# Mutating a minibinder against 3-oxoacyl-[acyl-carrier protein] reductase

The target, an actinomycete 3-oxoacyl-[acyl-carrier protein] reductase: MTTGMAQNGISGAVDLTGQVAIVTGGARGIGQATAIALAREGADVVVGDMLDTDETVKKVEALGRRATGLCTDVTSTADVAALVAAAVEGFGRLDVLVTCAGVYGEGALEVDGDEFDRVYAVNAKGTYLCVQAAWPALEDGGGKVVCVGSIAGKVGGVLAGPQYAASKGAVHAMVRWFAKYGASRDVLVNGIAPGAVATEMIKGRGYREADWPLGRFAEPEDMAEAVLYLAGQGSNFMTGKVLSVDGGLLLQD

The starting design, an 84-residue minibinder: GLSREERIDRIILQIQADVSDMQDNPSSPDSKVELEIKIIDDDEDEDLVTLEATITEKDGDDEEETTYEVTYNPSTQSYEVKKV

Predicted structure:
């Protein structure tokens, strides 16, 4: 350990002590792992999800941090406002917003307008509404936003439907727009595009999990560590980027 | 660039990434998603590989299974997806 780096004000570790984060989609998967990782590094966490958030809240509290869970539809401005209020009024500030909430969509050109709207409303509009609602609080002390996109938003998907790919492409575009807007307002905005996070099982012949470039699927914690980097001090010169966290699947950004 | 086998591997990996998005973006309770991919035909004369992707969503005792057939041309990297 180099004492000189610490004495010169450069730290290699993420430190979120005294900070407050909101994580949407935080009841399970990437969102849950993210909430736990933020708390591990010192943040108090507000967790929003349509699913029961109690497990995530208890895990955050077990790390010695405060947590509040809210039943949250990210397409509801009232629900999104309640998340921000829980951070600002309940914990006194908001420093980090992570938008993990989303819904999947499959299909091809038989996808009708209602199915398109269903997916687009949660993934694209819901992300926008969360960032919009959180923005005054993030701006008020400096803040960071991390949005969750998808490899499908970069390359179109195969089984993922056109509505899903479009909705995640919209998230990637919004990251760039928010980053430009935030650059003079002390808000940095980035995203991740996850690759395959542990699918449960490959059965049959013709393919094995060893064929993934790193020889394994990702765990939700692999994504959470990327989010931590983007939430912490190491990313202070990054904005407008969507990092592929995909084990080498997509070799170009 | 990529060899024929590498192109086949790449579409399989993309299918896995798509299904992982399903697990990561649930609209359902605490379900588990399983994926099985098989090459069910490899016609080198017509340069067509047929993949069968079976997705099983388990939520306690409930189980839903969806099967897709992906017909893929490794040379052009074009494909068609059909829900079976």

The site consisted mostly of target loops. The binder's first helix ran past the target's L249, W212 and Y207, alongside V158 and L159, and on toward Y104, Y164 and R28. Its first strand lay against the loop around I202. Residues numbered above 84 always belong to the target, and mutations always to the binder.

All structures and effects on binding described here were computed, and none has been tested by experiment.

## D9N

For the D9N variant, predicted affinity held steady. D9, on the binder's helix, had sat near the like-charged D211, whereas asparagine only grazed D211 and W212. Removing that repulsion might have been expected to help, but the binder's E5 now lay near D211, perhaps offsetting it. The starting design stayed in place.

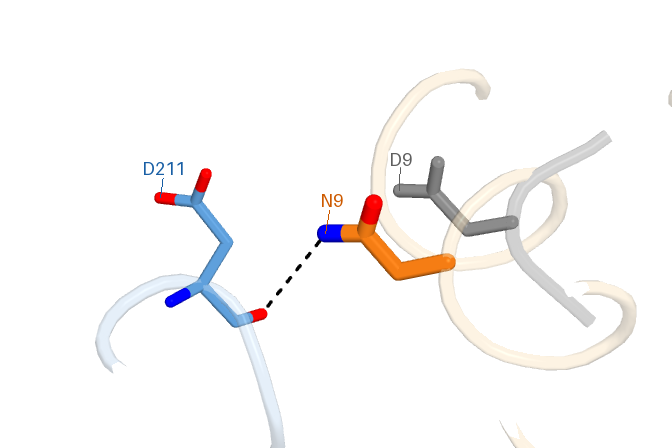
D9N beside the target's D211, with the old side chain in gray, the new one in orange and target residues in blue. Dashes in these pictures mark polar contacts in a single prediction; only those that persist from model to model count as bonds in the text.

## P26Q and Y68F

Together, P26Q and Y68F increased the binder's predicted affinity. In the loop after the helix, P26 had rested on the target's R28, while glutamine just brushed the target's R28 and L51. On the third strand, F68 gave up tyrosine's hydrogen bond to E106 but stayed against L159. A fully nonpolar ring may suit that leucine, though neither mutation was tested alone. Both were carried forward.

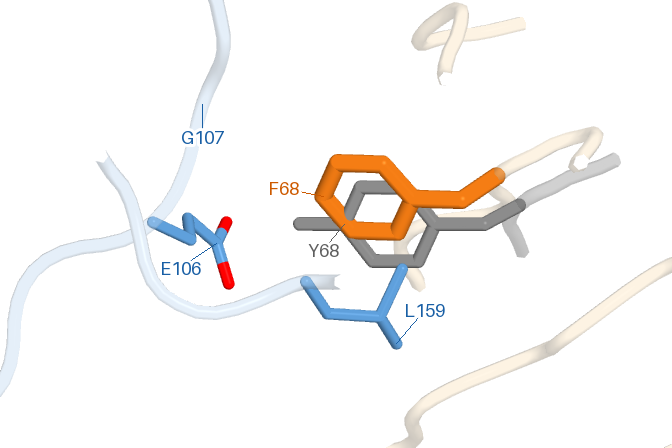
Y68F with the target's E106, G107 and L159.

## Q16E and D24Q

The Q16E and D24Q variant was predicted to enhance affinity. Q16 had hydrogen-bonded to W212 and packed against F217. Glutamate kept these contacts and also bonded to Y207, plausibly because a carboxylate accepts hydrogen bonds well from both tyrosine and tryptophan. Q24, like the aspartate before it, touched the target's I30 and bonded to its backbone. Near the start of the helix, the binder's E5 and D9 gained salt bridges to R208. The pair became part of the best design so far.

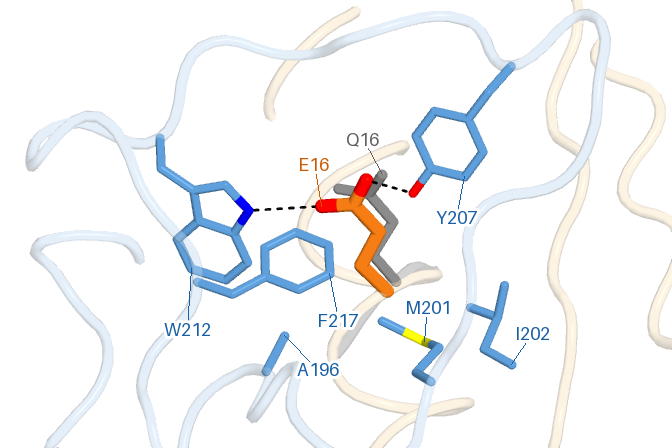
Q16E among target residues including Y207, W212 and F217.

## V19W and E34Y

Set against the best design so far, V19W with E34Y came out behind in predicted affinity. The helix's V19 had packed on M201, but tryptophan reached I202 and F217 instead. On the first strand, E34 had lain against I202 and G204, while tyrosine made only glancing contact with E200 and M201. The binder's L35 also lost M201, suggesting that the added bulk disturbed the fit of this loop. Neither mutation was kept.

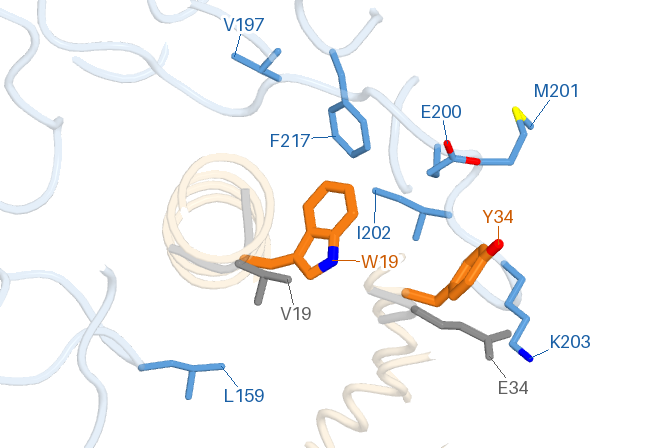
V19W and E34Y near the target's E200, M201, I202 and F217.

## N25H

Carrying N25H, the binder was expected to bind about as well as the best design so far. At the helix's end, histidine retained asparagine's packing on G102, V103 and Y104 and added hydrogen bonds to Y164 and the G102 backbone. New polar contacts may merely repay the cost of shedding water. N25 stayed.

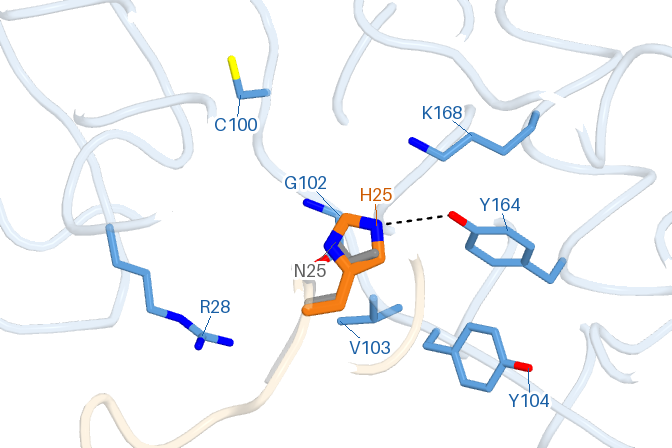
N25H with the target's G102, V103, Y104 and Y164.

## D9H and S20V

With D9H and S20V, predicted affinity declined sharply. D9 had held a salt bridge to R208 and a hydrogen bond to the D211 backbone, while S20, midway along the helix, had bonded to the V197 backbone. The variant could not be placed reliably on the target, so its contacts are unknown. Lost charge or crowding by the branched valine could be responsible. Both were dropped.

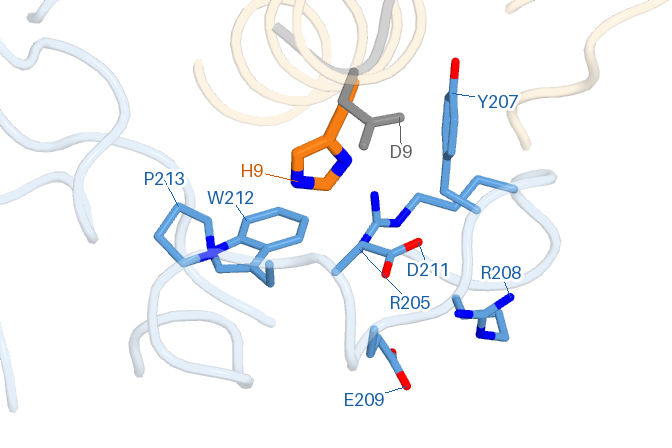
D9H near target residues including R208, D211 and W212.

## L35R and V70A

L35R and V70A greatly decreased the binder's predicted affinity. L35 had packed on M201 and Y207 while its backbone paired with I202 and G204, and V70, on the third strand, had touched V158. Again the modelled placement was too uncertain to read. Putting a charge in one hydrophobic contact and shrinking another could each be costly. The pair was discarded.

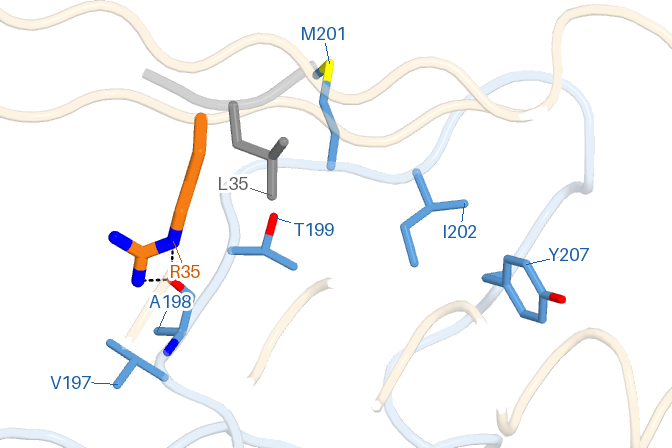
L35R near target residues including M201, I202 and Y207.

## L13M

L13M was predicted to be an affinity-enhancing mutation. In the helix, leucine had contacted A210, D211, W212 and L249. Methionine kept W212 and L249, and exchanged the others for P213. Its flexible, unbranched side chain probably fitted this nonpolar patch more comfortably. M13 was carried forward.

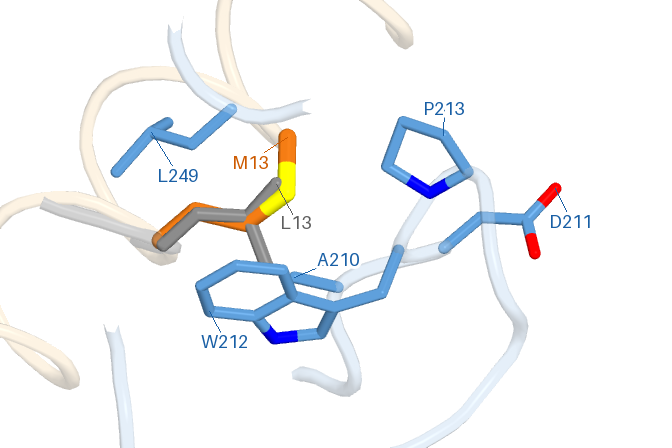
L13M with the target's A210, D211, W212, P213 and L249.

## I15M and S20G

The computed affinity of the I15M and S20G variant came out ahead of the best design so far. M15 packed on V158 and L159, as isoleucine had. G20 gave up serine's hydrogen bond to V197 and only skimmed V197 and A198. Meanwhile, the binder's A17 gained contact with A196, K32 with I202, and A53 with L159. Glycine may have let the helix settle closer, though its effect cannot be separated from methionine's. Both were kept.

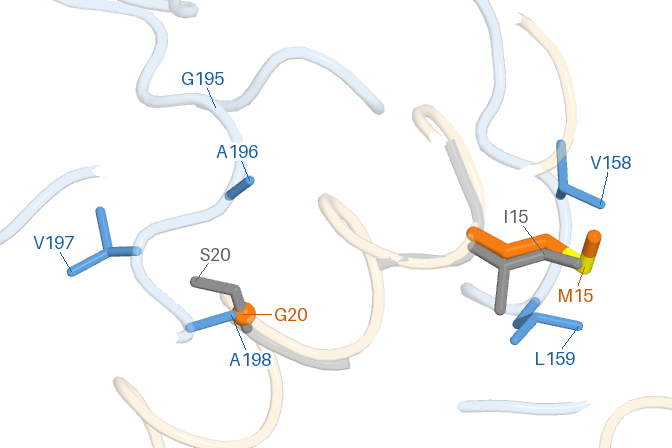
I15M and S20G with the target's V158, L159, A196, V197 and A198.

## I11F and E34A

With I11F and E34A, the model pointed to a much weaker binder. The helix's F11 still touched V158, as isoleucine had, but A34 lost G204 and scarcely reached I202. The binder's E5 also lost its salt bridge to R208, and D9 let go of A210 and the D211 backbone. Either a bulkier helix residue or a trimmed strand residue might have loosened the fit. Neither was retained.

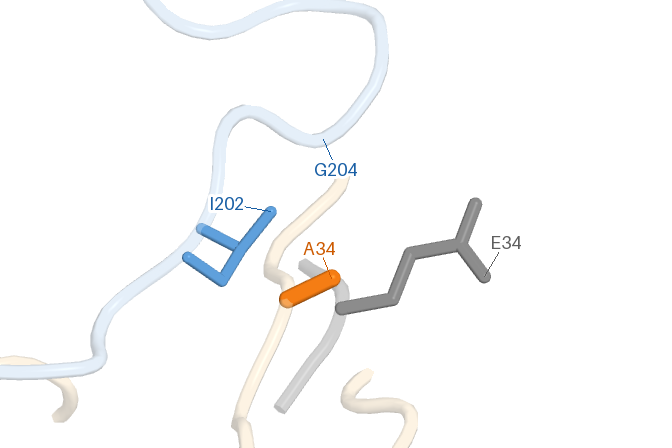
E34A beside the target's I202 and G204.

## I12L and D21F

For I12L with D21F, predicted affinity fell steeply. D21 had hydrogen-bonded to the hydroxyls of S150 and Y164. Phenylalanine packed against Y104, I151, A152, Y164 and G195, but could not replace those bonds. The binder shifted, with position 12 moving from R208 and A210 to R205, and the salt bridges to R208 disappeared. A large ring probably suited this polar spot poorly, although I12L may have contributed. Both were set aside.

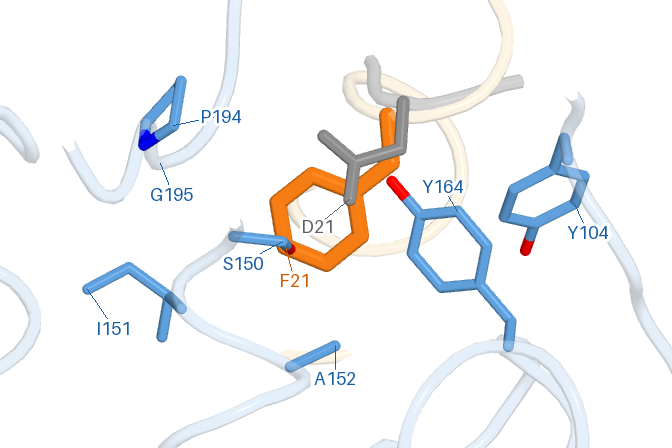
D21F among target residues including Y104, S150, A152 and Y164.

## R10G and A53Y

The R10G and A53Y mutations substantially decreased predicted affinity. R10 had hydrogen-bonded to the backbone of G248 and L249, and A53, on the second strand, had touched L159. Neither replacement held a consistent contact with the target. Glycine has no side chain to reach that backbone, and tyrosine may have been too large for alanine's place. The best design so far was unchanged.

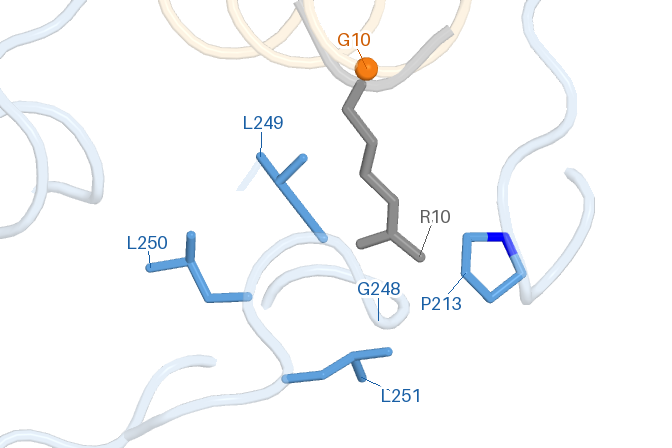
R10G near target residues including G248 and L249.

## E34Y and L35W

The E34Y and L35W variant was predicted to lower affinity severely. Y34 traded packing on I202 and G204 for a hydrogen bond to E200. W35 packed on I202 and F217, but leucine's contacts with M201 and Y207 were gone, as was its backbone pairing with I202 and G204. Adjacent large rings likely pulled the strand out of alignment with the target loop. Neither was carried forward.

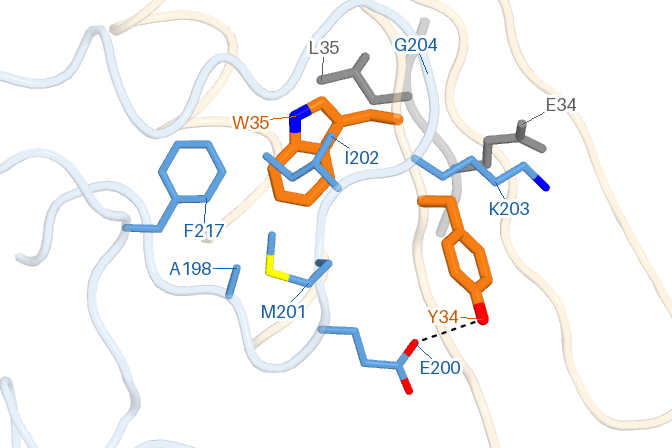
L35W and E34Y with target residues including E200, M201, I202 and G204.

## Q23A and N25H

Q23A with N25H came out behind the best design so far in computed affinity. The helix's Q23 had packed on E200 and M201 and bonded to the M201 backbone. Alanine lost these contacts, making only a backbone hydrogen bond to the target's R28. H25 again bonded to G102 and Y164. Since N25H alone had been neutral in an earlier design, Q23A was the likelier cause. Both were dropped.

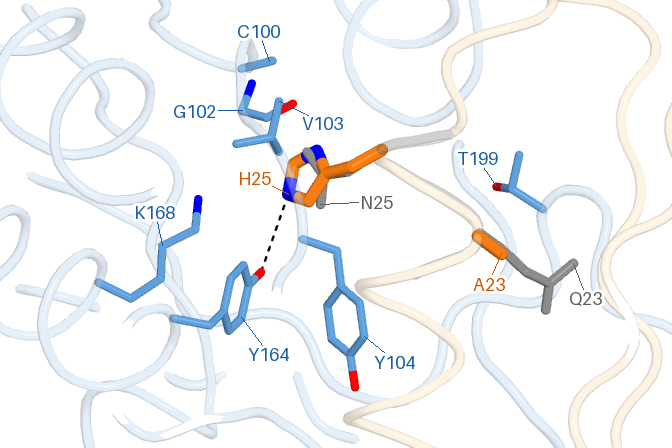
N25H and Q23A with target residues including G102, Y104, Y164 and T199.

## I12Y and D21T

Carrying I12Y and D21T, the binder was expected to bind far more weakly. Y12 left R208 and A210 and hardly touched R205. T21 stayed against Y104 and Y164 but lost the hydrogen bonds to S150 and Y164. Both a large and a small replacement had now lost those bonds, suggesting that aspartate's carboxylate mattered, although position 12 changed each time too. The pair was not kept.

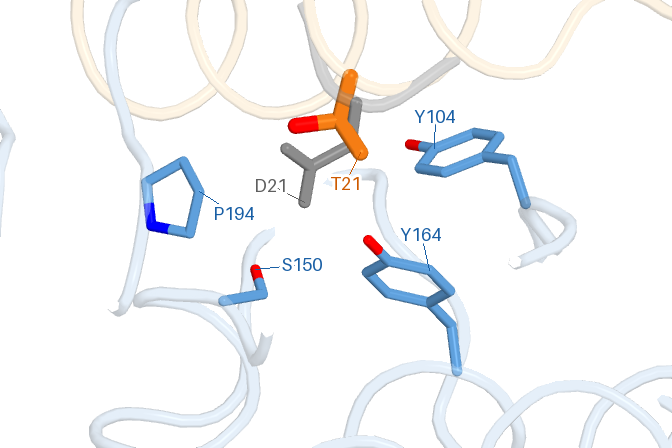
D21T with the target's Y104, S150, Y164 and P194.

## Q24M and Y79K

For Q24M with Y79K, modelled affinity dropped markedly. M24 still touched the target's I30, but lost the hydrogen bond to its backbone and the contact with V197. On the fourth strand, K79 stayed against V158 without tyrosine's hydrogen bond to the G157 backbone. Each mutation removed a bond to the target's main chain, so either could explain the decline. Both were discarded.

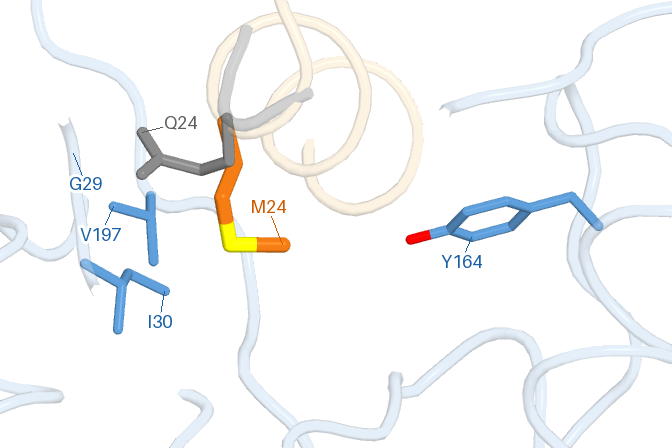
Q24M with the target's G29, I30, Y164 and V197.

## R10Y and I39Y

R10Y and I39Y decreased the binder's predicted affinity. Y10 replaced arginine's backbone hydrogen bonds with packing on L249 and L250. On the first strand, Y39 kept isoleucine's contact with R208 and added a hydrogen bond to it, but the binder's K32 and V33 lost hold of I202. The new contacts apparently did not make up for the lost ones, and neither mutation was retained.

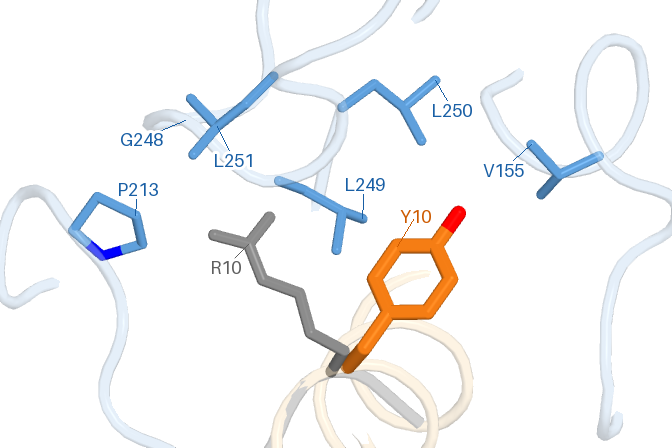
R10Y among target residues including G248, L249 and L250.

## M22E

M22E was predicted to be strongly affinity-lowering. Glutamate still lay against Y104, as the helix's methionine had, but it brought a negative charge close to E106. Repulsion there is the likely explanation. Farther away, the binder's E5 and D9 lost their salt bridges to R208, hinting at a wider disturbance. M22 stayed.

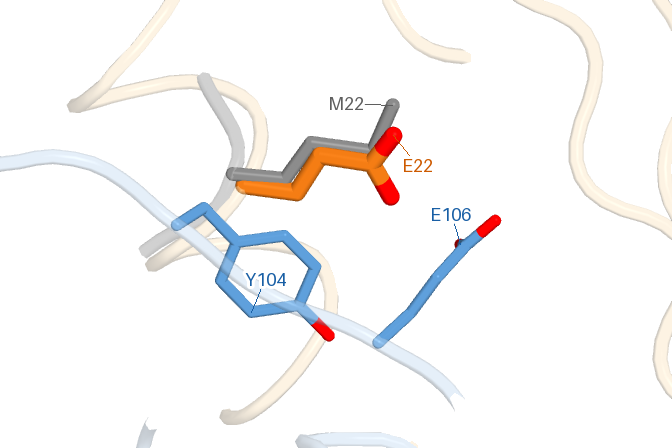
M22E beside the target's Y104 and E106.

## The resulting design

The best design overall carried L13M, I15M, Q16E, S20G, D24Q, P26Q and Y68F. It was predicted to bind far better than the starting design, and its interface was modelled with confidence.

Its sequence: GLSREERIDRIIMQMEADVGDMQQNQSSPDSKVELEIKIIDDDEDEDLVTLEATITEKDGDDEEETTFEVTYNPSTQSYEVKKV

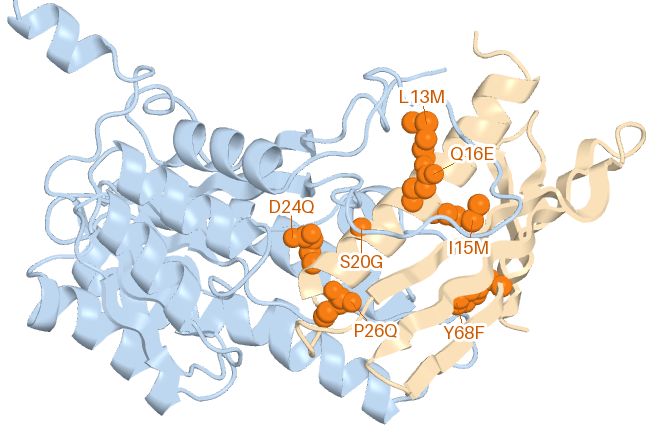
The final complex, with the target in pale blue, the binder in pale orange and the side chains that differ from the start as orange spheres.

## What this target wants

The predictions favor a helix that matches polar and nonpolar patches along its length. Its polar anchors were the binder's D21 at S150 and Y164, E16 at Y207 and W212, and E5 and D9 at R208. The binder's R10, D18, Q23 and Q24 bonded to the target's backbone. Between these, the models favor methionine at 13 against W212, P213 and L249, an uncharged side chain such as methionine at 22, and little bulk at 20.

On the sheet, they favor leaving E34 and L35 in place so that the first strand pairs with the loop around I202. V158 and L159 appear to suit hydrophobic cover from the binder's M15, F68, V70 and Y79, helped by a small residue at 53.

The predictions argue against a negative charge at 22, large rings at 19, 21, 34 and 35, and trading established hydrogen bonds for extra packing. The evidence is clearest for positions 13 and 22, which were changed alone. Most other preferences were inferred from paired mutations.